The target is a HepT family RNase toxin from a type VII toxin-antitoxin system of Mycobacterium sp.

Target sequence: FLTAIEGCISIAHHVAASEGWEAPDSNADAMRSLGRHGVISAELAGVMARAAGFCNLLVHRYETIDDNAVVSFLDHLDQLDYYIGSALGWLEA

Starting minibinder: SYKSVREFVRDMHGRVRKIRDKYQAKLRATKDKKERARIRRAWQADLIALMRVILPIAQHFLRQMRRLMKRIAEILVERAGPPALPLLRMFN

Folding the sequences together gives this model.
């Protein structure tokens, strides 16, 4: 699970470094930087930034299970699927 | 099994709601602190059992997502050239 999310973040950071841009100051900023530099649309950058923000939750959250933790996990999985589908569809268009 | 992540998530959301409704009804039926603590522990136990169902299915979808991320990395190598090669190697 973490590998998939880390992969999304790594893609954004690698693109920023490859293009010689200023180093992003956060995982979400890496995604927004893709939008600013025209690699992806601003709408897709927003989706990716939201997905990147959820990685911290997944790394730290399952010491105690409650209703909100299960809902949060399900929502993060759904958002990750949306991010990957959107990014791949954009790149292949 | 499930055809998509959205179908899976929708079904699991439904199961979480059913568990919540069950235990909220039990909590409304009693003011006794010992009984409420027992109800909250049973609620957590049912959520843990549900997570044991969720996690293998989620891992299946995450493996498929990894394949798609490799596809994204391949496209980025085509567009950006050799600087993107370390990214592609993450998914080999």

Every complex described here is a model, and every binding outcome is a prediction drawn from it, not a measurement.

## Variant 1

The binder's Arg20 grazes target Asp67, and its Ile75 rests on target Leu91 and Glu92. What does p.Arg20Glu/p.Ile75Tyr do?

Result: Computed binding falls far below that of the parent sequence, the best design so far, and no reliable pose emerges. Glutamate may repel Asp67, or tyrosine may be too bulky.

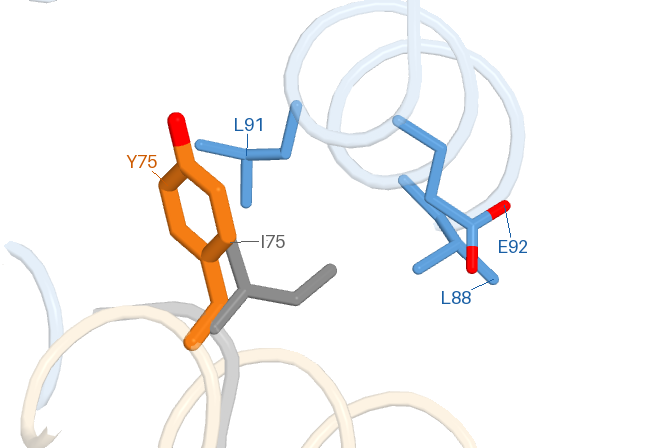
Mutation p.Ile75Tyr overlaid on the parent pose near target Leu88, Leu91 and Glu92, with the old side chain gray, the new one orange and target residues blue. The close-ups each come from a single predicted structure, whose polar contacts are dashed; the discussion ignores those that don't recur across predictions.

## Variant 2

Binder Ile54 lies against target Phe73 and Leu74, and binder Ile72 against Ile11, Leu88 and Leu91. How does p.Ile54Phe/p.Ile72Leu fare?

Result: The calculation strongly disfavors it, leaving the binder's placement uncertain. Both mutations keep hydrophobic character, so shape probably matters at one site or both.

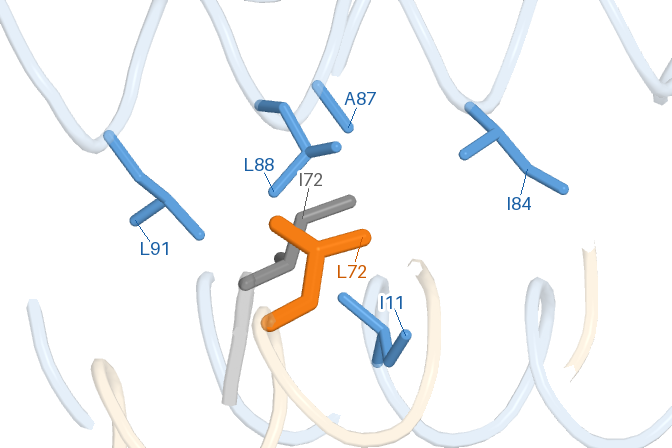
Mutation p.Ile72Leu among target Ile11, Leu88 and Leu91.

## Variant 3

In the binder's first helix, Val9 touches target Leu74 and Asp78. What follows from p.Val9Leu?

Result: Computed binding is about unchanged, and Val9 stays. Leucine also reaches target Leu77, but binder Val5 loses that contact, perhaps cancelling the gain.

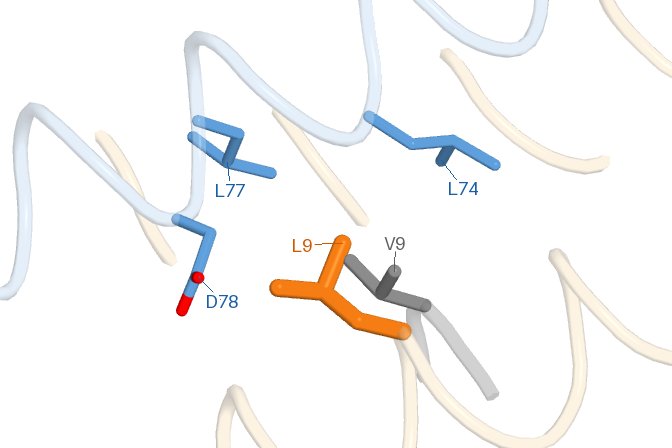
Mutation p.Val9Leu beside target Leu74, Leu77 and Asp78.

## Variant 4

Binder Met69 covers target Ala4, Gly7 and Ile84. What happens when it changes along with Ile75, the neighbor of target Leu91, in p.Met69Arg/p.Ile75Val?

Result: The variant scores far below the parent sequence, with no dependable pose. A charge on this nonpolar patch may be costly, though the shorter valine could also contribute.

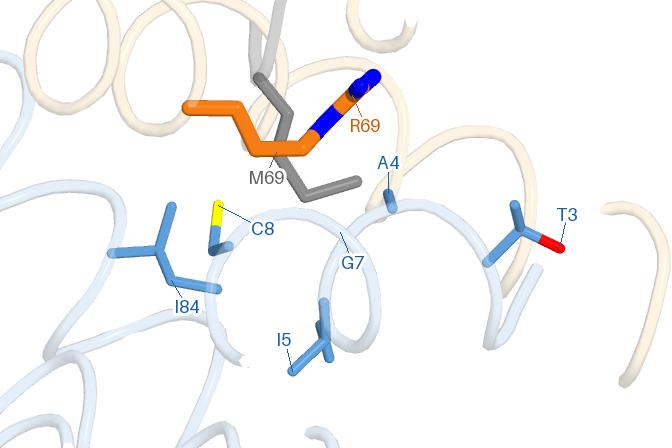
Mutation p.Met69Arg near target Ala4, Gly7 and Ile84.

## Variant 5

Binder Ile72 and Ile75 both contact target Leu91. What is the effect of p.Ile72Glu/p.Ile75Val?

Result: It is predicted to weaken binding greatly, and the complex cannot be modeled with confidence. Burying a carboxylate among hydrophobic side chains is a plausible cause, but valine's share is unknown.

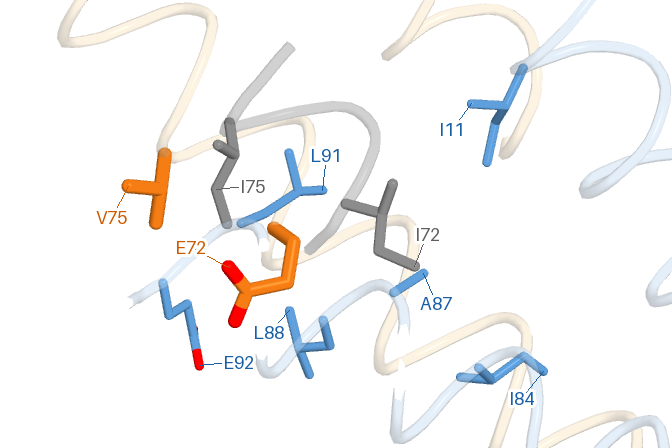
Mutations p.Ile72Glu/p.Ile75Val overlaid on the parent pose near target Ile11, Leu88, Leu91 and Glu92.

## Variant 6

Near the binder's N-terminus, Val5 meets target Leu77 and Asp81. Where does p.Val5His leave the design?

Result: Computed binding goes down. Histidine keeps both contacts and hydrogen-bonds to the Leu77 backbone, but binder Phe8 and Met65 lose touch with Leu77. The new bond apparently fails to repay the disturbed packing.

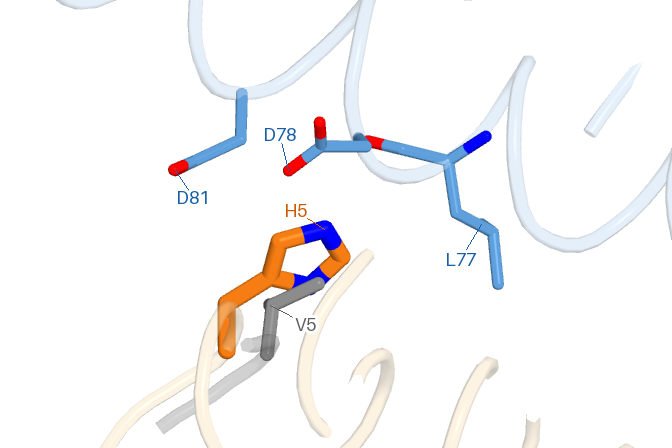
Mutation p.Val5His beside target Leu77, Asp78 and Asp81.

## Variant 7

Binder Gln44 hydrogen-bonds to the backbone of Ile65 in a target loop, while binder Met69 spans Ala4, Gly7 and Ile84. How does p.Gln44Arg/p.Met69Leu compare?

Result: It scores about level with the parent sequence and is not kept. Arginine bonds to the backbones of both Glu63 and Ile65, whereas leucine retains only Ile84. A gain and a loss may offset each other.

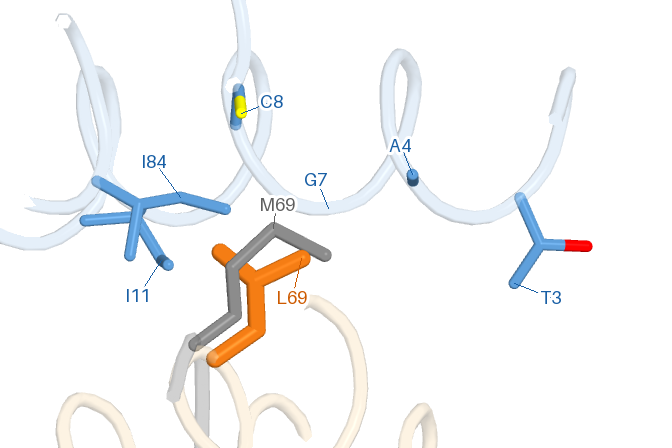
Mutation p.Met69Leu near target Ala4, Gly7 and Ile84.

## Variant 8

Binder Gln44 holds the target's Ile65 backbone, and binder Ile54 sits on Phe73 and Leu74. What about p.Gln44Val/p.Ile54Phe?

Result: It underperforms badly in silico and yields no trustworthy pose. Valine's side chain cannot hydrogen-bond, and phenylalanine, also present in variant 2, may crowd Phe73. Neither is tested alone.

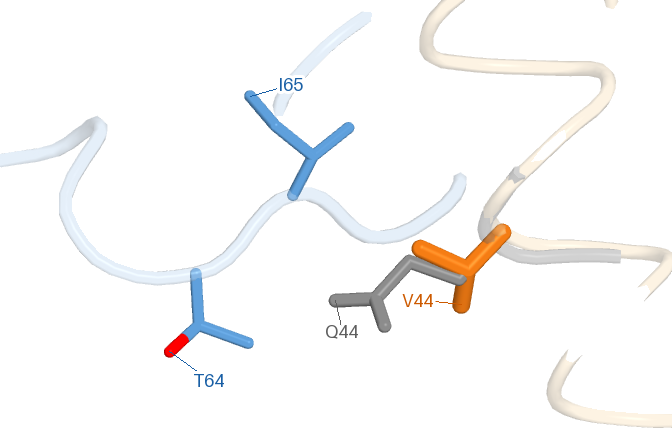
Mutation p.Gln44Val overlaid on the parent pose beside target Thr64 and Ile65.

## Variant 9

Binder Leu68 leans on target Ile84, a helical turn from where binder Ile72 meets Ile11, Leu88 and Leu91. What comes of p.Leu68Asn/p.Ile72Ser?

Result: Computed binding drops steeply, and the pose is uncertain. Two small polar residues probably leave this hydrophobic surface poorly covered.

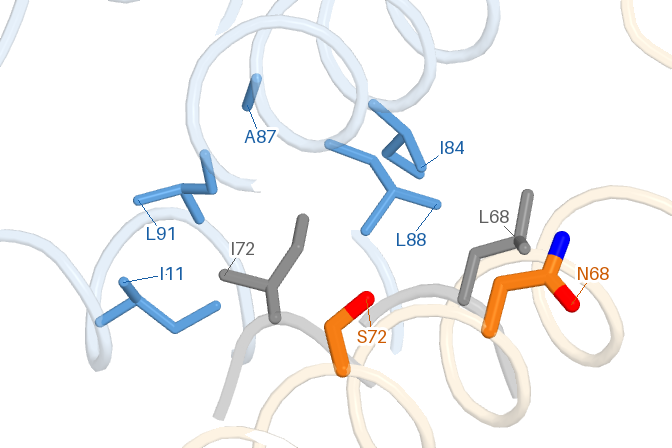
Mutations p.Leu68Asn/p.Ile72Ser overlaid on the parent pose near target Ile11, Ile84, Leu88 and Leu91.

## Variant 10

Binder Met51 lies across target Val70 and Phe73. Does p.Met51Ala make a difference?

Result: The calculation sees little change, and Met51 stays. Alanine gives up both contacts and only brushes target Ile65, suggesting that this methionine contributes less than its size implies.

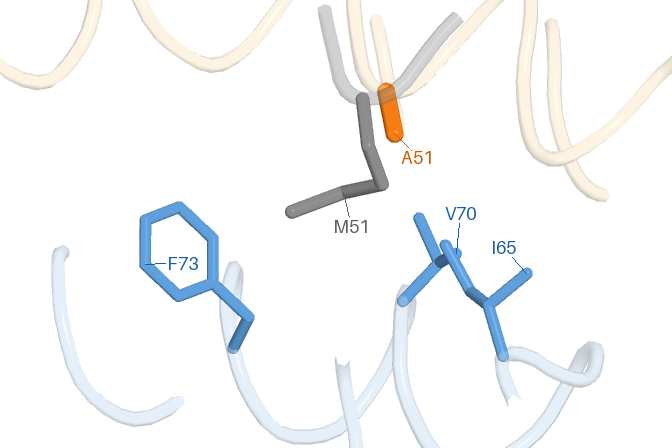
Mutation p.Met51Ala near target Ile65, Val70 and Phe73.

## Variant 11

Binder Ile72 touches target Ile11, Leu88 and Leu91, and binder Arg79 hydrogen-bonds to the Leu91 backbone. How does p.Ile72Val/p.Arg79Leu perform?

Result: It scores far below the parent sequence, without a credible pose. Trimming one side chain while removing the other's hydrogen bond may loosen this end of the interface.

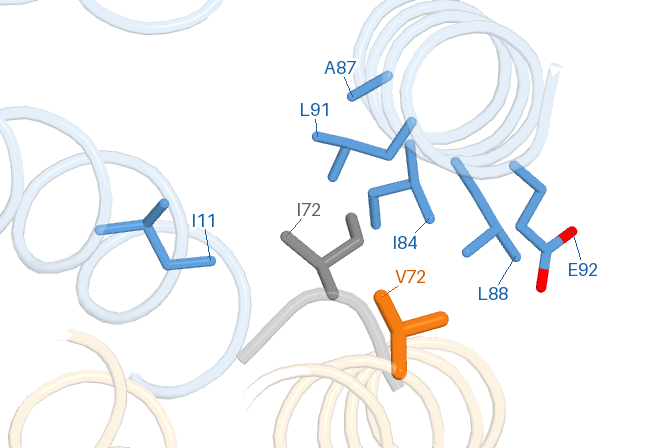
Mutation p.Ile72Val overlaid on the parent pose near target Ile11, Leu88 and Leu91.

## Variant 12

In the binder's second helix, Leu55 contacts target Phe73. What does p.Leu55Arg bring?

Result: It is predicted to strengthen binding, and the variant becomes the parent sequence. Arginine leaves Phe73 and lightly touches His60 and Tyr62 in the target loop. A long polar side chain may suit that edge, though such faint contacts do not explain the gain.

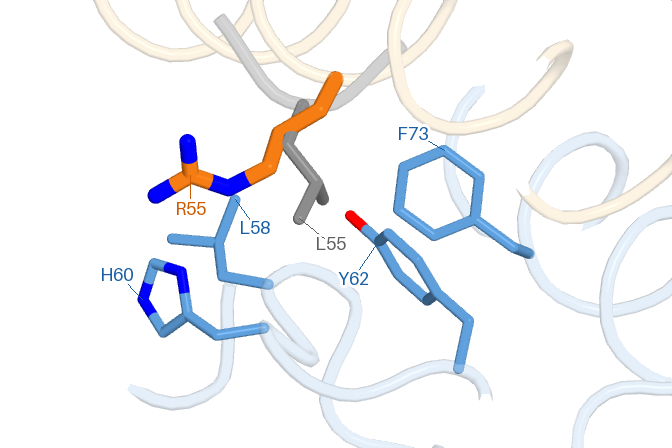
Mutation p.Leu55Arg near target Leu58, His60, Tyr62 and Phe73.

## Variant 13

Binder Ile72 meets target Ile11, Leu88 and Leu91, while Leu87, in the binder's third helix, meets Ser10, Ile11 and His14. What does p.Ile72Val/p.Leu87Ile change?

Result: The variant underperforms in silico. Both new residues keep the same partners, while binder Leu76 shifts from target Val15 to Ile11. The fit may be less snug, but the contacts give no clear cause.

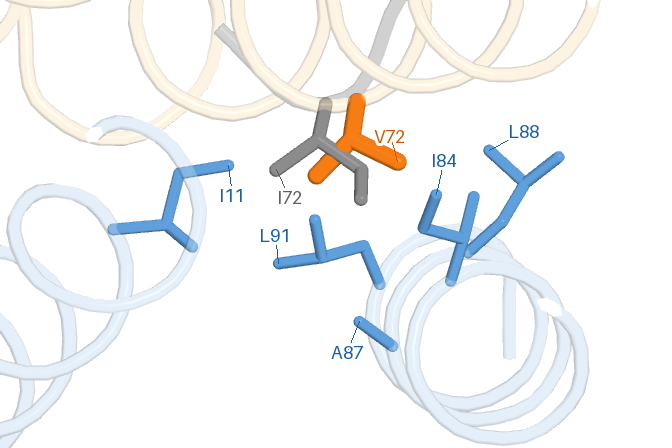
Mutation p.Ile72Val among target Ile11, Leu88 and Leu91.

## Variant 14

Binder His13 touches target Val71 and Leu74 and hydrogen-bonds to Asp75, while binder Arg55 skims His60 and Tyr62. How does p.His13Lys/p.Arg55Leu measure up?

Result: Computed binding holds roughly steady, so His13 and Arg55 remain. Lysine trades histidine's packing for a salt bridge with Asp75, and leucine returns to Phe73. The bridge may compensate for undoing the earlier gain.

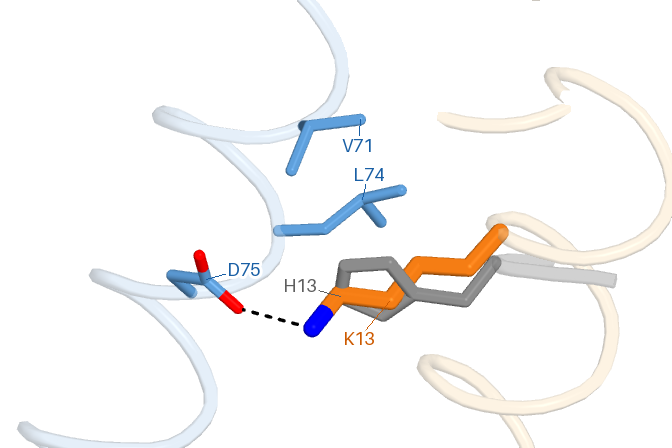
Mutation p.His13Lys beside target Val71, Leu74 and Asp75.

## Variant 15

Binder Gln44 now only grazes target Thr64 and Ile65, and binder Leu68 rests on Ile84. What is the verdict on p.Gln44Arg/p.Leu68Arg?

Result: The calculation favors it, and both mutations enter the parent sequence. Arg44 lies along target Glu63 and Ile65 and bonds to the Ile65 backbone, while Arg68 keeps the Ile84 contact. Arginine's long stem and positive tip plausibly suit this acidic target, but neither mutation can be credited alone.

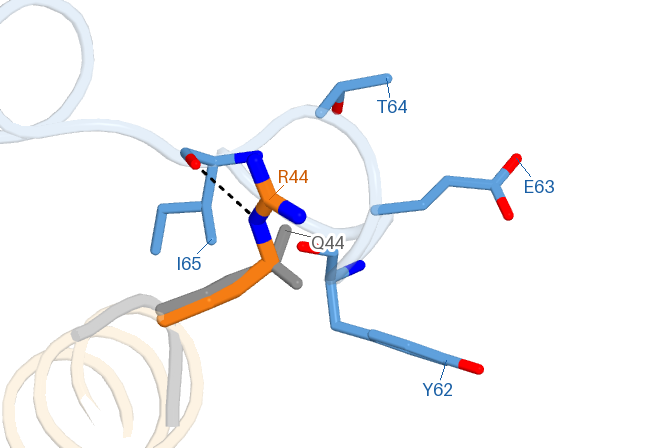
Mutation p.Gln44Arg along target Tyr62, Glu63, Thr64 and Ile65.

## Variant 16

Binder Met69 now reaches target Ala4, Gly7, Ile11 and Ile84. What happens with p.Met69Ile?

Result: Computed binding goes down sharply. Isoleucine keeps only Ala4 and Ile84. Leucine also shed contacts in variant 7, yet that pair held level, so isoleucine's branching next to the backbone may be the greater problem.

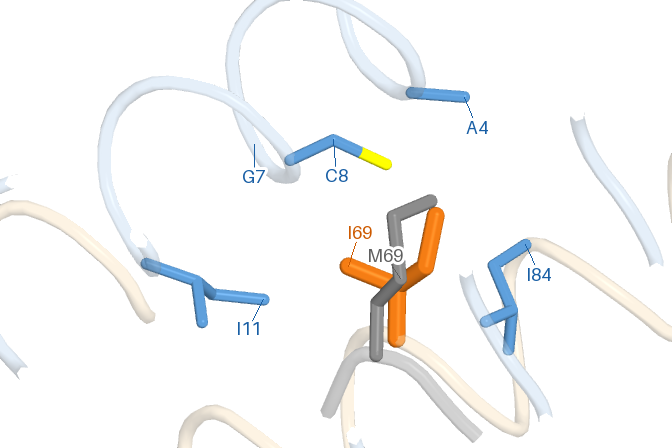
Mutation p.Met69Ile near target Ala4, Gly7, Ile11 and Ile84.

## Variant 17

Binder Val16 touches target Asp67 and Val70, and binder Arg66 just brushes Thr3. How does p.Val16Ala/p.Arg66His turn out?

Result: It outperforms the parent sequence in silico and replaces it. Alanine barely reaches valine's partners, and histidine makes no lasting target contact. However, binder Arg6 now meets Asp78, and binder Arg20 meets Asp67. A subtle resettling of the first helix may explain the gain, though which mutation drives it is unresolved.

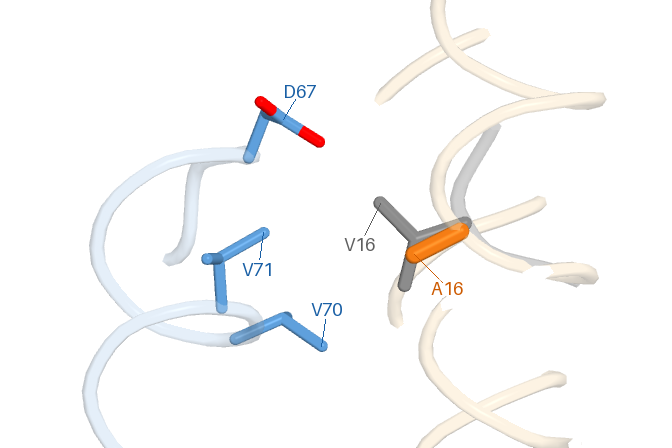
Mutation p.Val16Ala near target Asp67, Val70 and Val71.

## Variant 18

In the updated parent sequence, Met69 still contacts target Ala4, Gly7, Ile11 and Ile84. What does p.Met69Ile do in this setting?

Result: Once more it scores far below the parent sequence. Gly7 and Ile11 again slip out of reach, and binder Ile75 loses target Leu91. The repeat supports a poor fit for isoleucine here.

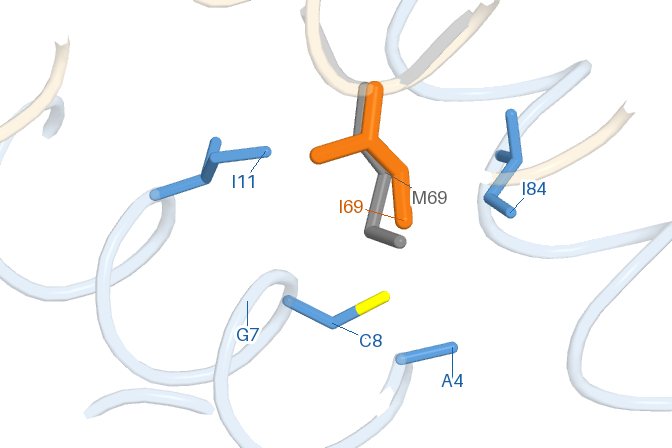
Mutation p.Met69Ile beside target Ala4, Gly7, Ile11 and Ile84.

## The resulting design

The best design is variant 17, carrying p.Val16Ala/p.Gln44Arg/p.Leu55Arg/p.Arg66His/p.Leu68Arg. Its computed binding is far above that of the starting binder, and its interface is modeled with confidence.

Final sequence: SYKSVREFVRDMHGRARKIRDKYQAKLRATKDKKERARIRRAWRADLIALMRVIRPIAQHFLRQMHRRMKRIAEILVERAGPPALPLLRMFN

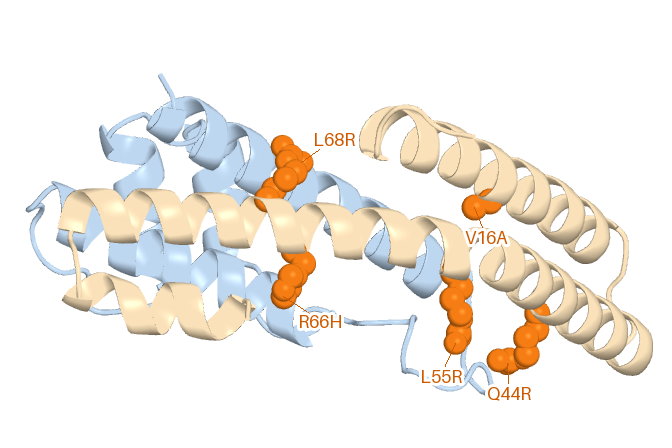
The whole final complex, with the target pale blue, the binder pale orange and the side chains that differ from the start as orange spheres.

## What this target wants

The predictions favor a closely fitted hydrophobic core. Binder Val5, Phe8, Val9, Met12, Ile54 and Met65 cover the target helix bearing Phe73, Leu74 and Leu77. Flexible Met69 lies over target Ala4 and Gly7, while Ile72 and Ile75 cover the patch formed by Ile11, Leu88 and Leu91. Binder positions 9, 16 and 51 appear more forgiving of size.

Around that core, the predictions favor long, positively charged side chains. In the final model, binder Arg6, Arg20, Arg68 and Arg71 form salt bridges with target Asp78, Asp67, Asp81 and Glu92, respectively. Binder Arg44, Arg55 and Arg79 hydrogen-bond to the target backbone at Ile65, Leu58 and Leu91, and Arg55 also bonds to Tyr62.

The clearest mutations to avoid are isoleucine at binder position 69 and histidine at 5, each disfavored on its own. Every variant that alters Ile54, Ile72 or Ile75 also scores lower, although always with a second mutation present, so the predictions favor leaving those isoleucines in place.